Q: What surface of the target does this binder cover?

A: The target is a restriction endonuclease type IV Mrr domain-containing protein from Aeropyrum. The 91-residue minibinder lies mainly across an alanine-rich helical surface and the neighbouring strands, a site that also holds several lysines and arginines. All structures and outcomes here are computed predictions, with no binding measurements behind them.

Q: The target sequence is: MATAREAFEAKKLAARYGVVGKVAAGYRMAGYEVEVVDGSPEATANFKAWRRGESLVVRVYMKSGRVPVSVVEELASASGGSKPVLVLYGSGPKLTSEVLEKARELGVSIRRFRS

The starting binder is: HNYTKDELLHLLDVLETALEMYVRKEVPKEERKKILMFAYKIFAAIIDNFPEDPEIIDQIKKVLEAYKKSPKELMKEFIKLVKLVERKAAQ

This is the structural model for those sequences.
Amino acid sequence: MATAREAFEAKKLAARYGVVGKVAAGYRMAGYEVEVVDGSPEATANFKAWRRGESLVVRVYMKSGRVPVSVVEELASASGGSKPVLVLYGSGPKLTSEVLEKARELGVSIRRFRS
Amino acid sequence: HNYTKDELLHLLDVLETALEMYVRKEVPKEERKKILMFAYKIFAAIIDNFPEDPEIIDQIKKVLEAYKKSPKELMKEFIKLVKLVERKAAQ
Repeated sequence: MATAREAFEAKKLAARYGVVGKVAAGYRMAGYEVEVVDGSPEATANFKAWRRGESLVVRVYMKSGRVPVSVVEELASASGGSKPVLVLYGSGPKLTSEVLEKARELGVSIRRFRS
Repeated sequence: HNYTKDELLHLLDVLETALEMYVRKEVPKEERKKILMFAYKIFAAIIDNFPEDPEIIDQIKKVLEAYKKSPKELMKEFIKLVKLVERKAAQ
């Protein structure tokens, strides 16, 4: 019963928000409550995810090429006390040492799915 | 549920995301069973979409066996399953 409901919710998120929705649904399956706040691939932050003792603001980035430092900076500014998480989707986005250092400096977690 | 091939590919993407968090130990213990039950439902849907396909059955078995061995083996065999389903869906 719970798994059928989760699959239905995942389908709805993916249909409505594309890749952002698929990533958000993955967080939902991992035990987070999720809220898509801006499904645009150009948004500074796409969704919130939370569970007991943990609150995340997530940006999903899928453009090929070097990730601009501004993506990390803007996500950090938009996090509002929550943990900023930059999700790289696929193998196209490239990390530079500048981006990695800025993310460390600002407390932004970076992770990659579908590499 | 009857999933189309396109829906199945989307659900596989969702499952991959959840499994990555699972193998990195980022999923609370109480939520792990839900991910595994979701995986089982998706595997059943794959079989429904490709009935009596020995490649599909064999690869699902490899994923289940890899689950017992290690997280690294699980992800390796799961990604092979995703690619196999993508290939079969394109035929």

What does the binder mutation Val82Lys do?

A: Val82, in helix 4, has no consistent contact with the target. With lysine, predicted affinity increases, and this design becomes the current lead. Lys82 sits near the target's Arg114, which is also positive, and binder Leu11 loses contact with target Lys11. Neither change explains the gain.

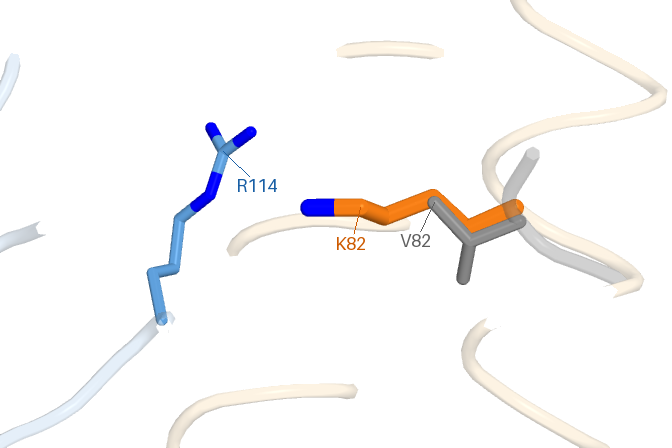
Val82Lys near target Arg114, with the old side chain in gray, the new one in orange and the target in blue. Dashes in these pictures mark polar contacts in a single prediction; some don't hold up in repeat predictions, and the text doesn't count them.

Q: What about Phe38Tyr?

A: Phe38, in helix 2, rests against the target's Ala7 and Met29. The modelled interface deteriorates sharply. Tyrosine keeps both partners and adds target Thr3 and Glu6, but binder Lys34 loses its packing against target Glu6 and Met29. Making room for the hydroxyl may disturb the neighbouring fit, so touching more residues need not help.

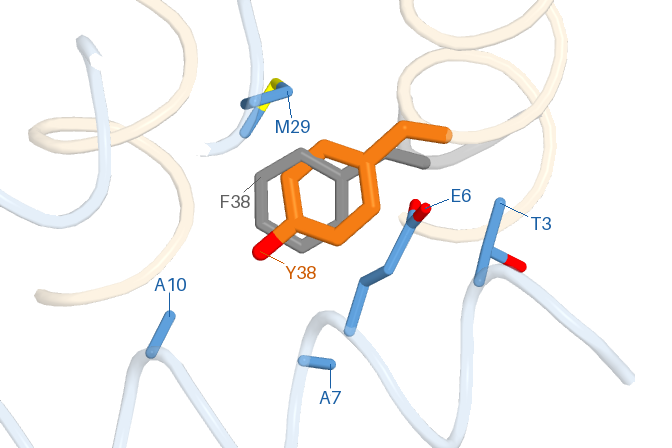
Phe38Tyr with target Thr3, Glu6, Ala7 and Met29.

Q: How does Met21Leu fare?

A: Met21, in helix 1, covers the target's Gly26, Tyr27 and Ala30. Leucine is predicted to be tolerated, with no clear gain, so the current lead keeps methionine. Leu21 exchanges target Gly26 for Phe113, and binder Leu11 regains target Lys11. A hydrophobic side chain of similar size seems able to do much the same job.

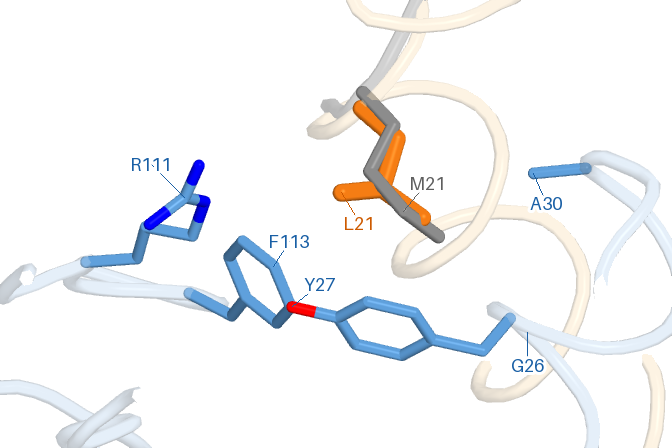
Met21Leu with target Gly26, Tyr27, Ala30 and Phe113.

Q: And Thr17Asp, a turn earlier in that helix?

A: Thr17 touches the target's Gly26 and Phe113. Aspartate is predicted to be severely damaging. The binder cannot be placed reliably, so its new contacts are unknown. A likely problem is that a carboxylate would have to shed water to sit against a glycine and an aromatic ring, with little in return.

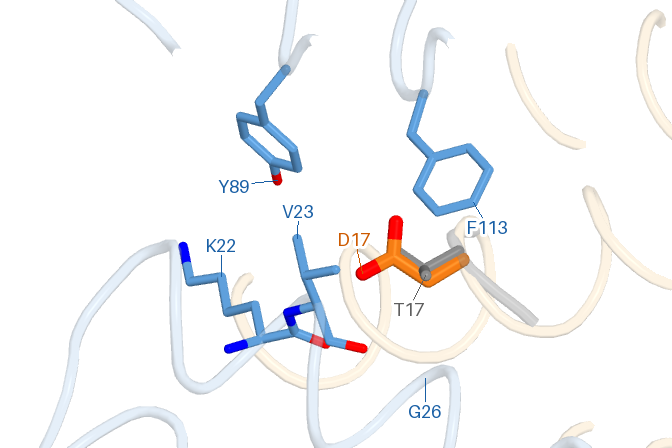
Thr17Asp laid onto the earlier design's pose, with target Val23, Gly26 and Phe113.

Q: What happens with Glu7Tyr?

A: Glu7, early in helix 1, lies along the target's Lys11 and forms a salt bridge with it. Predicted affinity decreases greatly, and the binding geometry becomes uncertain. Tyrosine could lie against a lysine but cannot balance its charge, which suggests that the salt bridge matters.

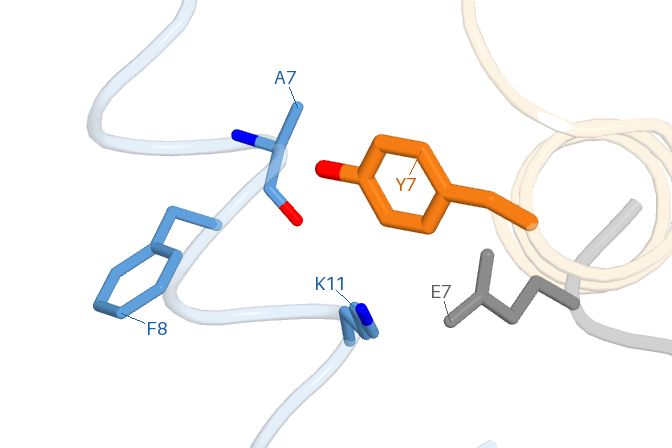
Glu7Tyr with target Ala7, Phe8 and Lys11.

Q: How does Val14Phe compare with the current lead?

A: Val14, midway along helix 1, fits among the target's Ala10, Lys22 and Ala25. This design is far inferior by the score. No dependable arrangement of the complex emerges. The small target residues probably let the helices approach closely, leaving too little room for a phenyl ring.

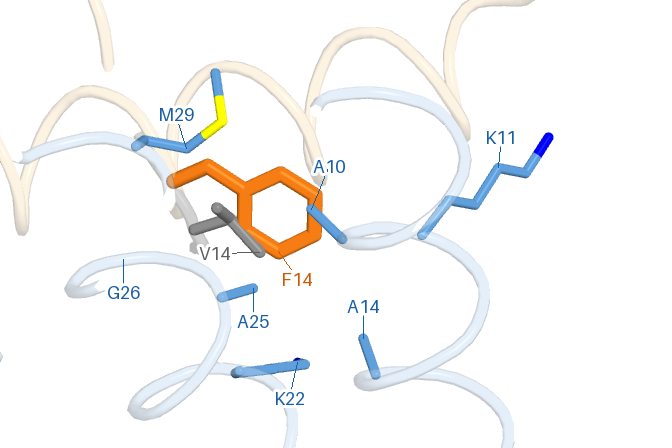
Val14Phe with target Ala10, Lys22, Ala25 and Met29.

Q: What is the effect of Glu26Lys?

A: Glu26, in the loop after helix 1, makes a backbone hydrogen bond to the target's Arg51 and a salt bridge with its Arg111. Reversing the charge is predicted to be highly damaging. The binder's placement is uncertain, but a plausible cause is that attraction to these arginines turns into repulsion.

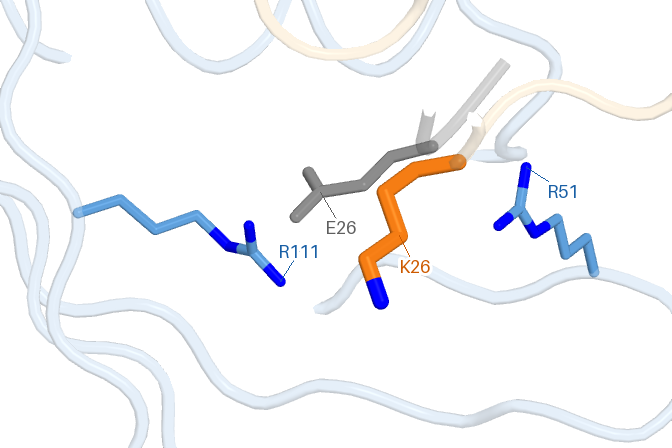
Glu26Lys with target Arg51 and Arg111.

Q: And Glu26Met at the same position?

A: This puts a neutral side chain in place of the glutamate that engages target Arg51 and Arg111. Predicted affinity decreases steeply. Met26 lies against target Arg111 and Phe113, without the salt bridge or backbone hydrogen bond. Binder Thr17 and Glu20 gain hydrogen bonds to target Arg114, while binder His10 and Val14 lose their packing with target Lys22. Together, the two replacements suggest that the negative charge itself is valuable, and Glu26 stays.

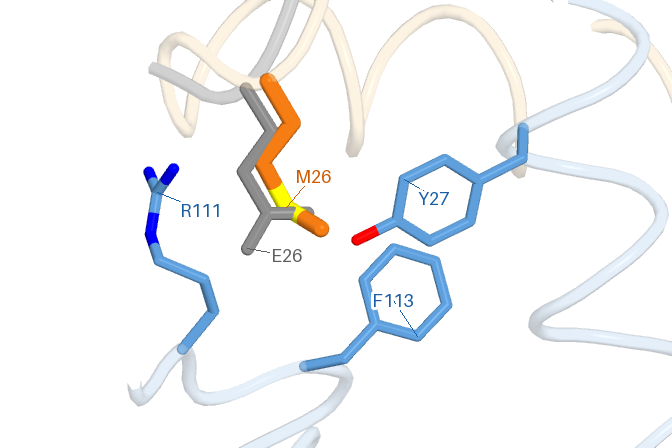
Glu26Met with target Tyr27, Arg111 and Phe113, the old binder laid onto the new pose.

Q: What about its neighbour, with Val27Tyr?

A: Binder Val27, in the same loop, touches the target's Ala30. By the score, tyrosine is much inferior. There is no trustworthy picture of its contacts, though the ring may be too large for the space where the loop meets the end of the target helix.

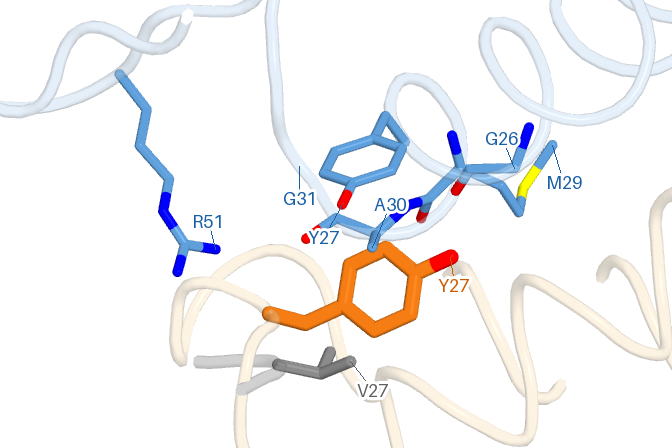
Val27Tyr laid onto the earlier design's pose, with target Ala30, Gly31 and Arg51.

Q: What does Thr17Val do?

A: Thr17 still sits against the target's Gly26 and Phe113, and valine swaps its hydroxyl for a methyl group. The modelled interface improves greatly, making this the current lead, with Lys82 carried along. Val17 keeps both contacts and adds target Val23. Binder Met21 also reaches target Phe113, and binder Leu11 meets target Ala10 and Lys11, although binder Val14 loses that alanine. Since threonine and valine are nearly the same shape, the gain probably comes from matching a nonpolar patch with a nonpolar side chain, which fits the aspartate result too.

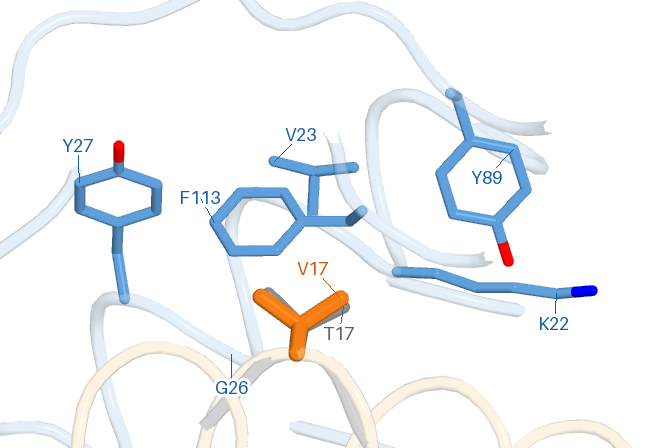
Thr17Val with target Val23, Gly26, Tyr27 and Phe113.

Q: How does Val14Thr turn out?

A: In the current lead, Val14 contacts the target's Lys22 and Ala25. There is a large decrease in predicted affinity. Thr14 still touches that alanine and forms a hydrogen bond to the backbone of target Lys22, while binder Lys34 loses one to the backbone of target Arg28. The new bond may not repay the cost of taking a hydroxyl out of water. Along with the phenylalanine result, this suggests a site that is both tight and nonpolar.

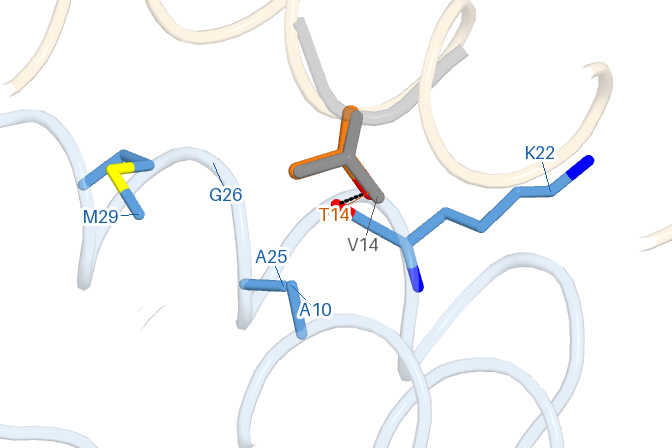
Val14Thr with target Ala10, Lys22 and Ala25.

Q: What about Met21Ile?

A: Met21 now spans the target's Gly26, Tyr27, Ala30 and Phe113. The isoleucine design is inferior by the score. Ile21 retains only target Tyr27 and Ala30, and new contacts from binder Ala18 to target Gly26 and binder Arg24 to target Arg111 apparently do not compensate. Isoleucine branches right beside the backbone, which may stop it spreading over this patch as methionine or leucine can.

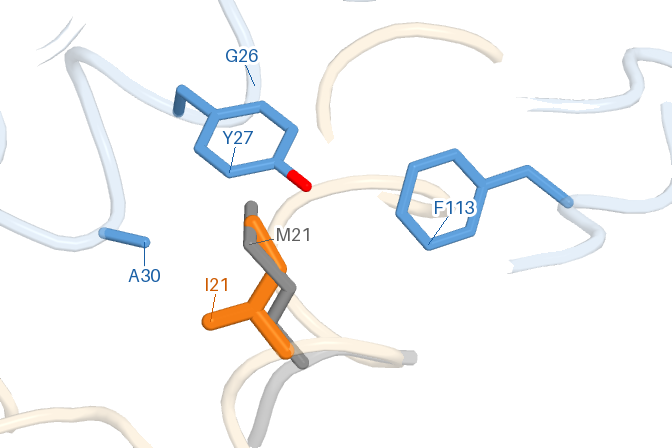
Met21Ile with target Gly26, Tyr27, Ala30 and Phe113.

Q: What follows from Glu31Ala?

A: Glu31, in helix 2, touches the target's Gly31. Predicted affinity is essentially unchanged, and the mutation is not carried forward. The alanine contacts target Ala30 instead. The glutamate has no salt bridge to the target, so there is probably little to lose by trimming it.

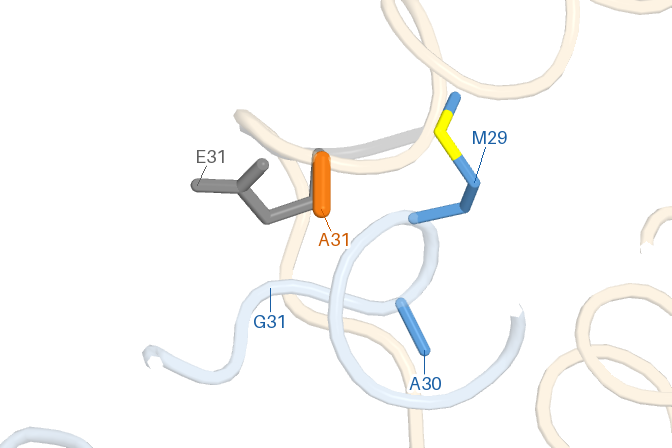
Glu31Ala with target Met29, Ala30 and Gly31.

Q: And Lys41Ser, further along helix 2?

A: Lys41 reaches the target's Ala7. Serine is predicted to be tolerated, leaving the current lead as it is. Ser41 has no lasting contact with the target, which suggests that this peripheral interaction contributes little.

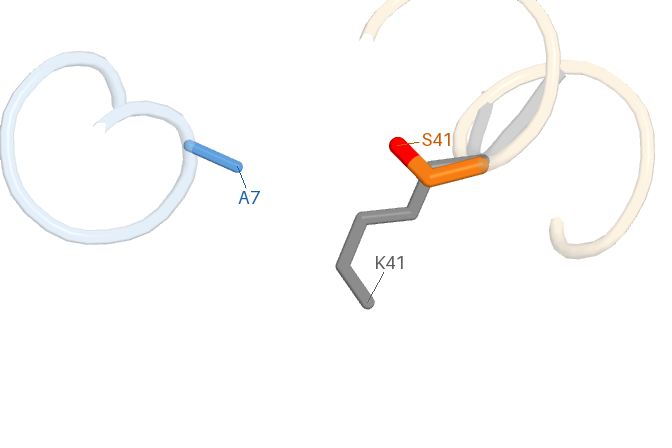
Lys41Ser with target Ala7.

Q: How does Lys25Gly do?

A: Lys25 lies in the loop between helices 1 and 2, with no regular partner on the target. The design is level with the current lead by the score and is not adopted. Glycine also stays clear of the target, while binder Lys41 picks up target Ala4. Unlike the adjacent glutamate, the side chain at binder position 25 appears dispensable.

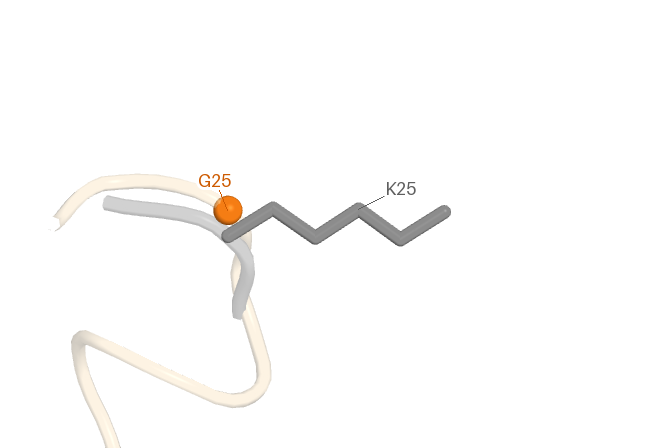
Lys25Gly, with no target residue near enough to be drawn.

Q: What happens with Ala18His?

A: Ala18, in helix 1, only grazes the target's Gly26 and Met29. Histidine is predicted to be very damaging, and the complex has no reliable geometry. Light contact need not mean spare room: a rigid, polar ring may not fit between these helices.

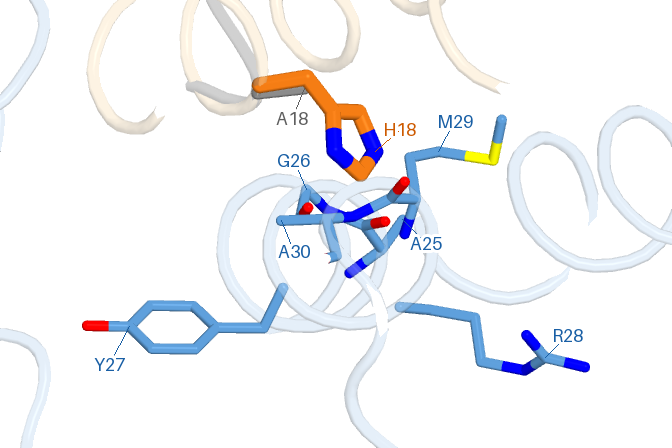
Ala18His laid onto the earlier design's pose, with target Gly26, Met29 and Ala30.

Q: What about His10Leu?

A: His10, also in helix 1, leans on the target's Lys22 and forms a hydrogen bond with it. Predicted affinity stays about the same, so histidine remains. Leu10 instead meets target Ala14 and Ala15, and binder Leu11 loses target Ala10. The new nonpolar packing may roughly offset the lost interactions.

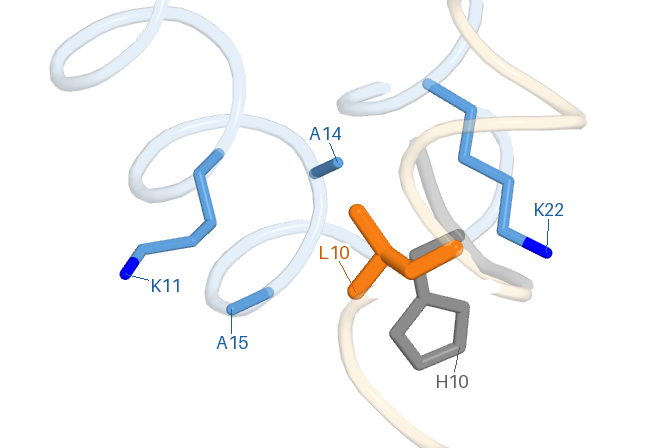
His10Leu with target Ala14, Ala15 and Lys22.

Q: How does Ala18Val compare?

A: This enlarges the alanine that lightly brushes target Gly26 and Met29. It is predicted to be tolerated, without displacing the current lead. Val18 nestles against target Met29 and Ala30. Nearby contacts rearrange: binder Met21 gains target Tyr32 and binder Arg24 gains target Phe113, while binder Val27 loses target Ala30. There seems to be room for a small nonpolar addition, though not for histidine, with gains and losses roughly cancelling.

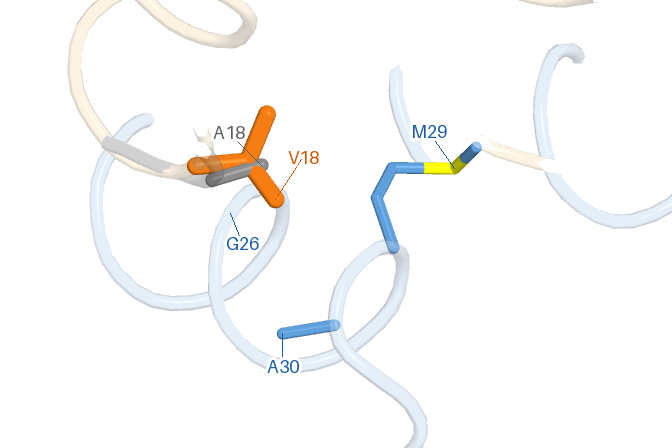
Ala18Val with target Gly26, Met29 and Ala30.

Q: What does Glu16Pro do?

A: Glu16, within helix 1, lies against the target's Arg114. The modelled interface deteriorates severely. Pro16 has no stable target contact, and the binder shifts. Its Tyr3 and Glu7 let go of target Lys11, breaking the salt bridge, while its His10 moves onto that lysine and its Leu11 and Val14 meet target Ala7 and Met29, respectively. Proline lacks the backbone amide hydrogen that a helix uses for bonding, so it probably distorts the main binding helix.

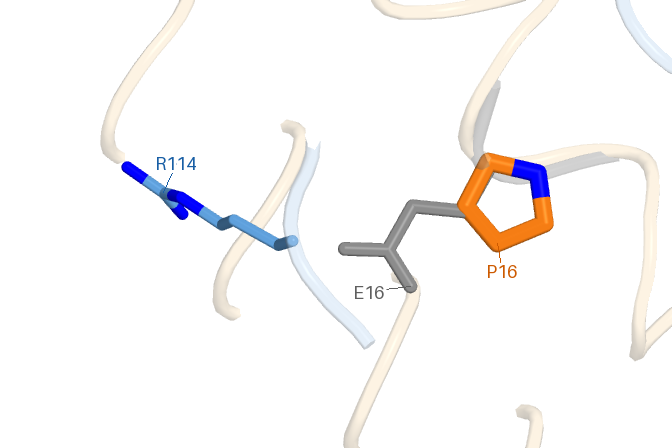
Glu16Pro with target Arg114.

Q: Which design is best overall?

A: Val82Lys+Thr17Val is far superior to the starting binder by the score, and its interface is predicted with confidence. Each mutation is predicted to be advantageous when introduced, with Thr17Val making the larger step.

Its sequence is: HNYTKDELLHLLDVLEVALEMYVRKEVPKEERKKILMFAYKIFAAIIDNFPEDPEIIDQIKKVLEAYKKSPKELMKEFIKLKKLVERKAAQ

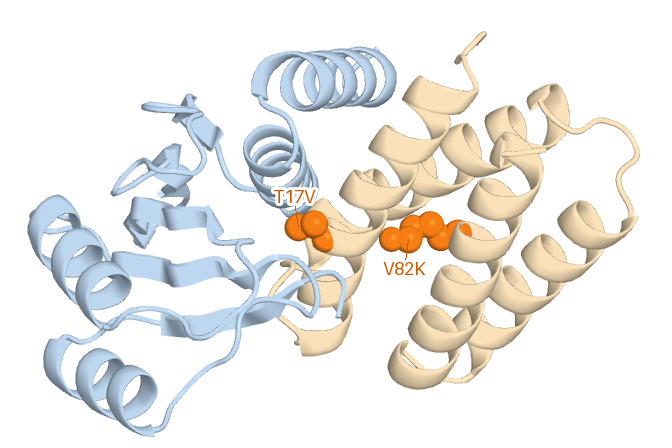
The final complex, with the target in pale blue, the binder in pale orange and the side chains changed by Val82Lys+Thr17Val as orange spheres.

Q: What does this target want from a binder?

A: The predictions favor an unbroken helix 1 with a closely fitted nonpolar face. That means valine at binder position 14 against target Lys22 and Ala25, and valine at 17 against target Val23, Gly26 and Phe113. Binder position 18 accepts alanine or valine, and 21 does better with methionine or leucine than with isoleucine. Beside this core, binder Val27 and Phe38 are both preferred to tyrosine.

Around it, the predictions favor acidic side chains facing the target's positive ones, especially binder Glu7 at target Lys11 and binder Glu26 at target Arg111. Binder Asp13 and Glu86 form modelled salt bridges with target Arg114, as does binder Lys34 with target Glu6, though no mutation isolates their value. Lysine is favored over valine at binder position 82 for reasons the contacts leave open, and binder positions 10, 25, 31 and 41 each tolerate the replacement examined.

The changes to avoid in the binder, as modelled, are rings at 14, 18 and 27, polar side chains at 14 and 17, loss of the glutamates at 7 and 26, and proline in the middle of the main binding helix.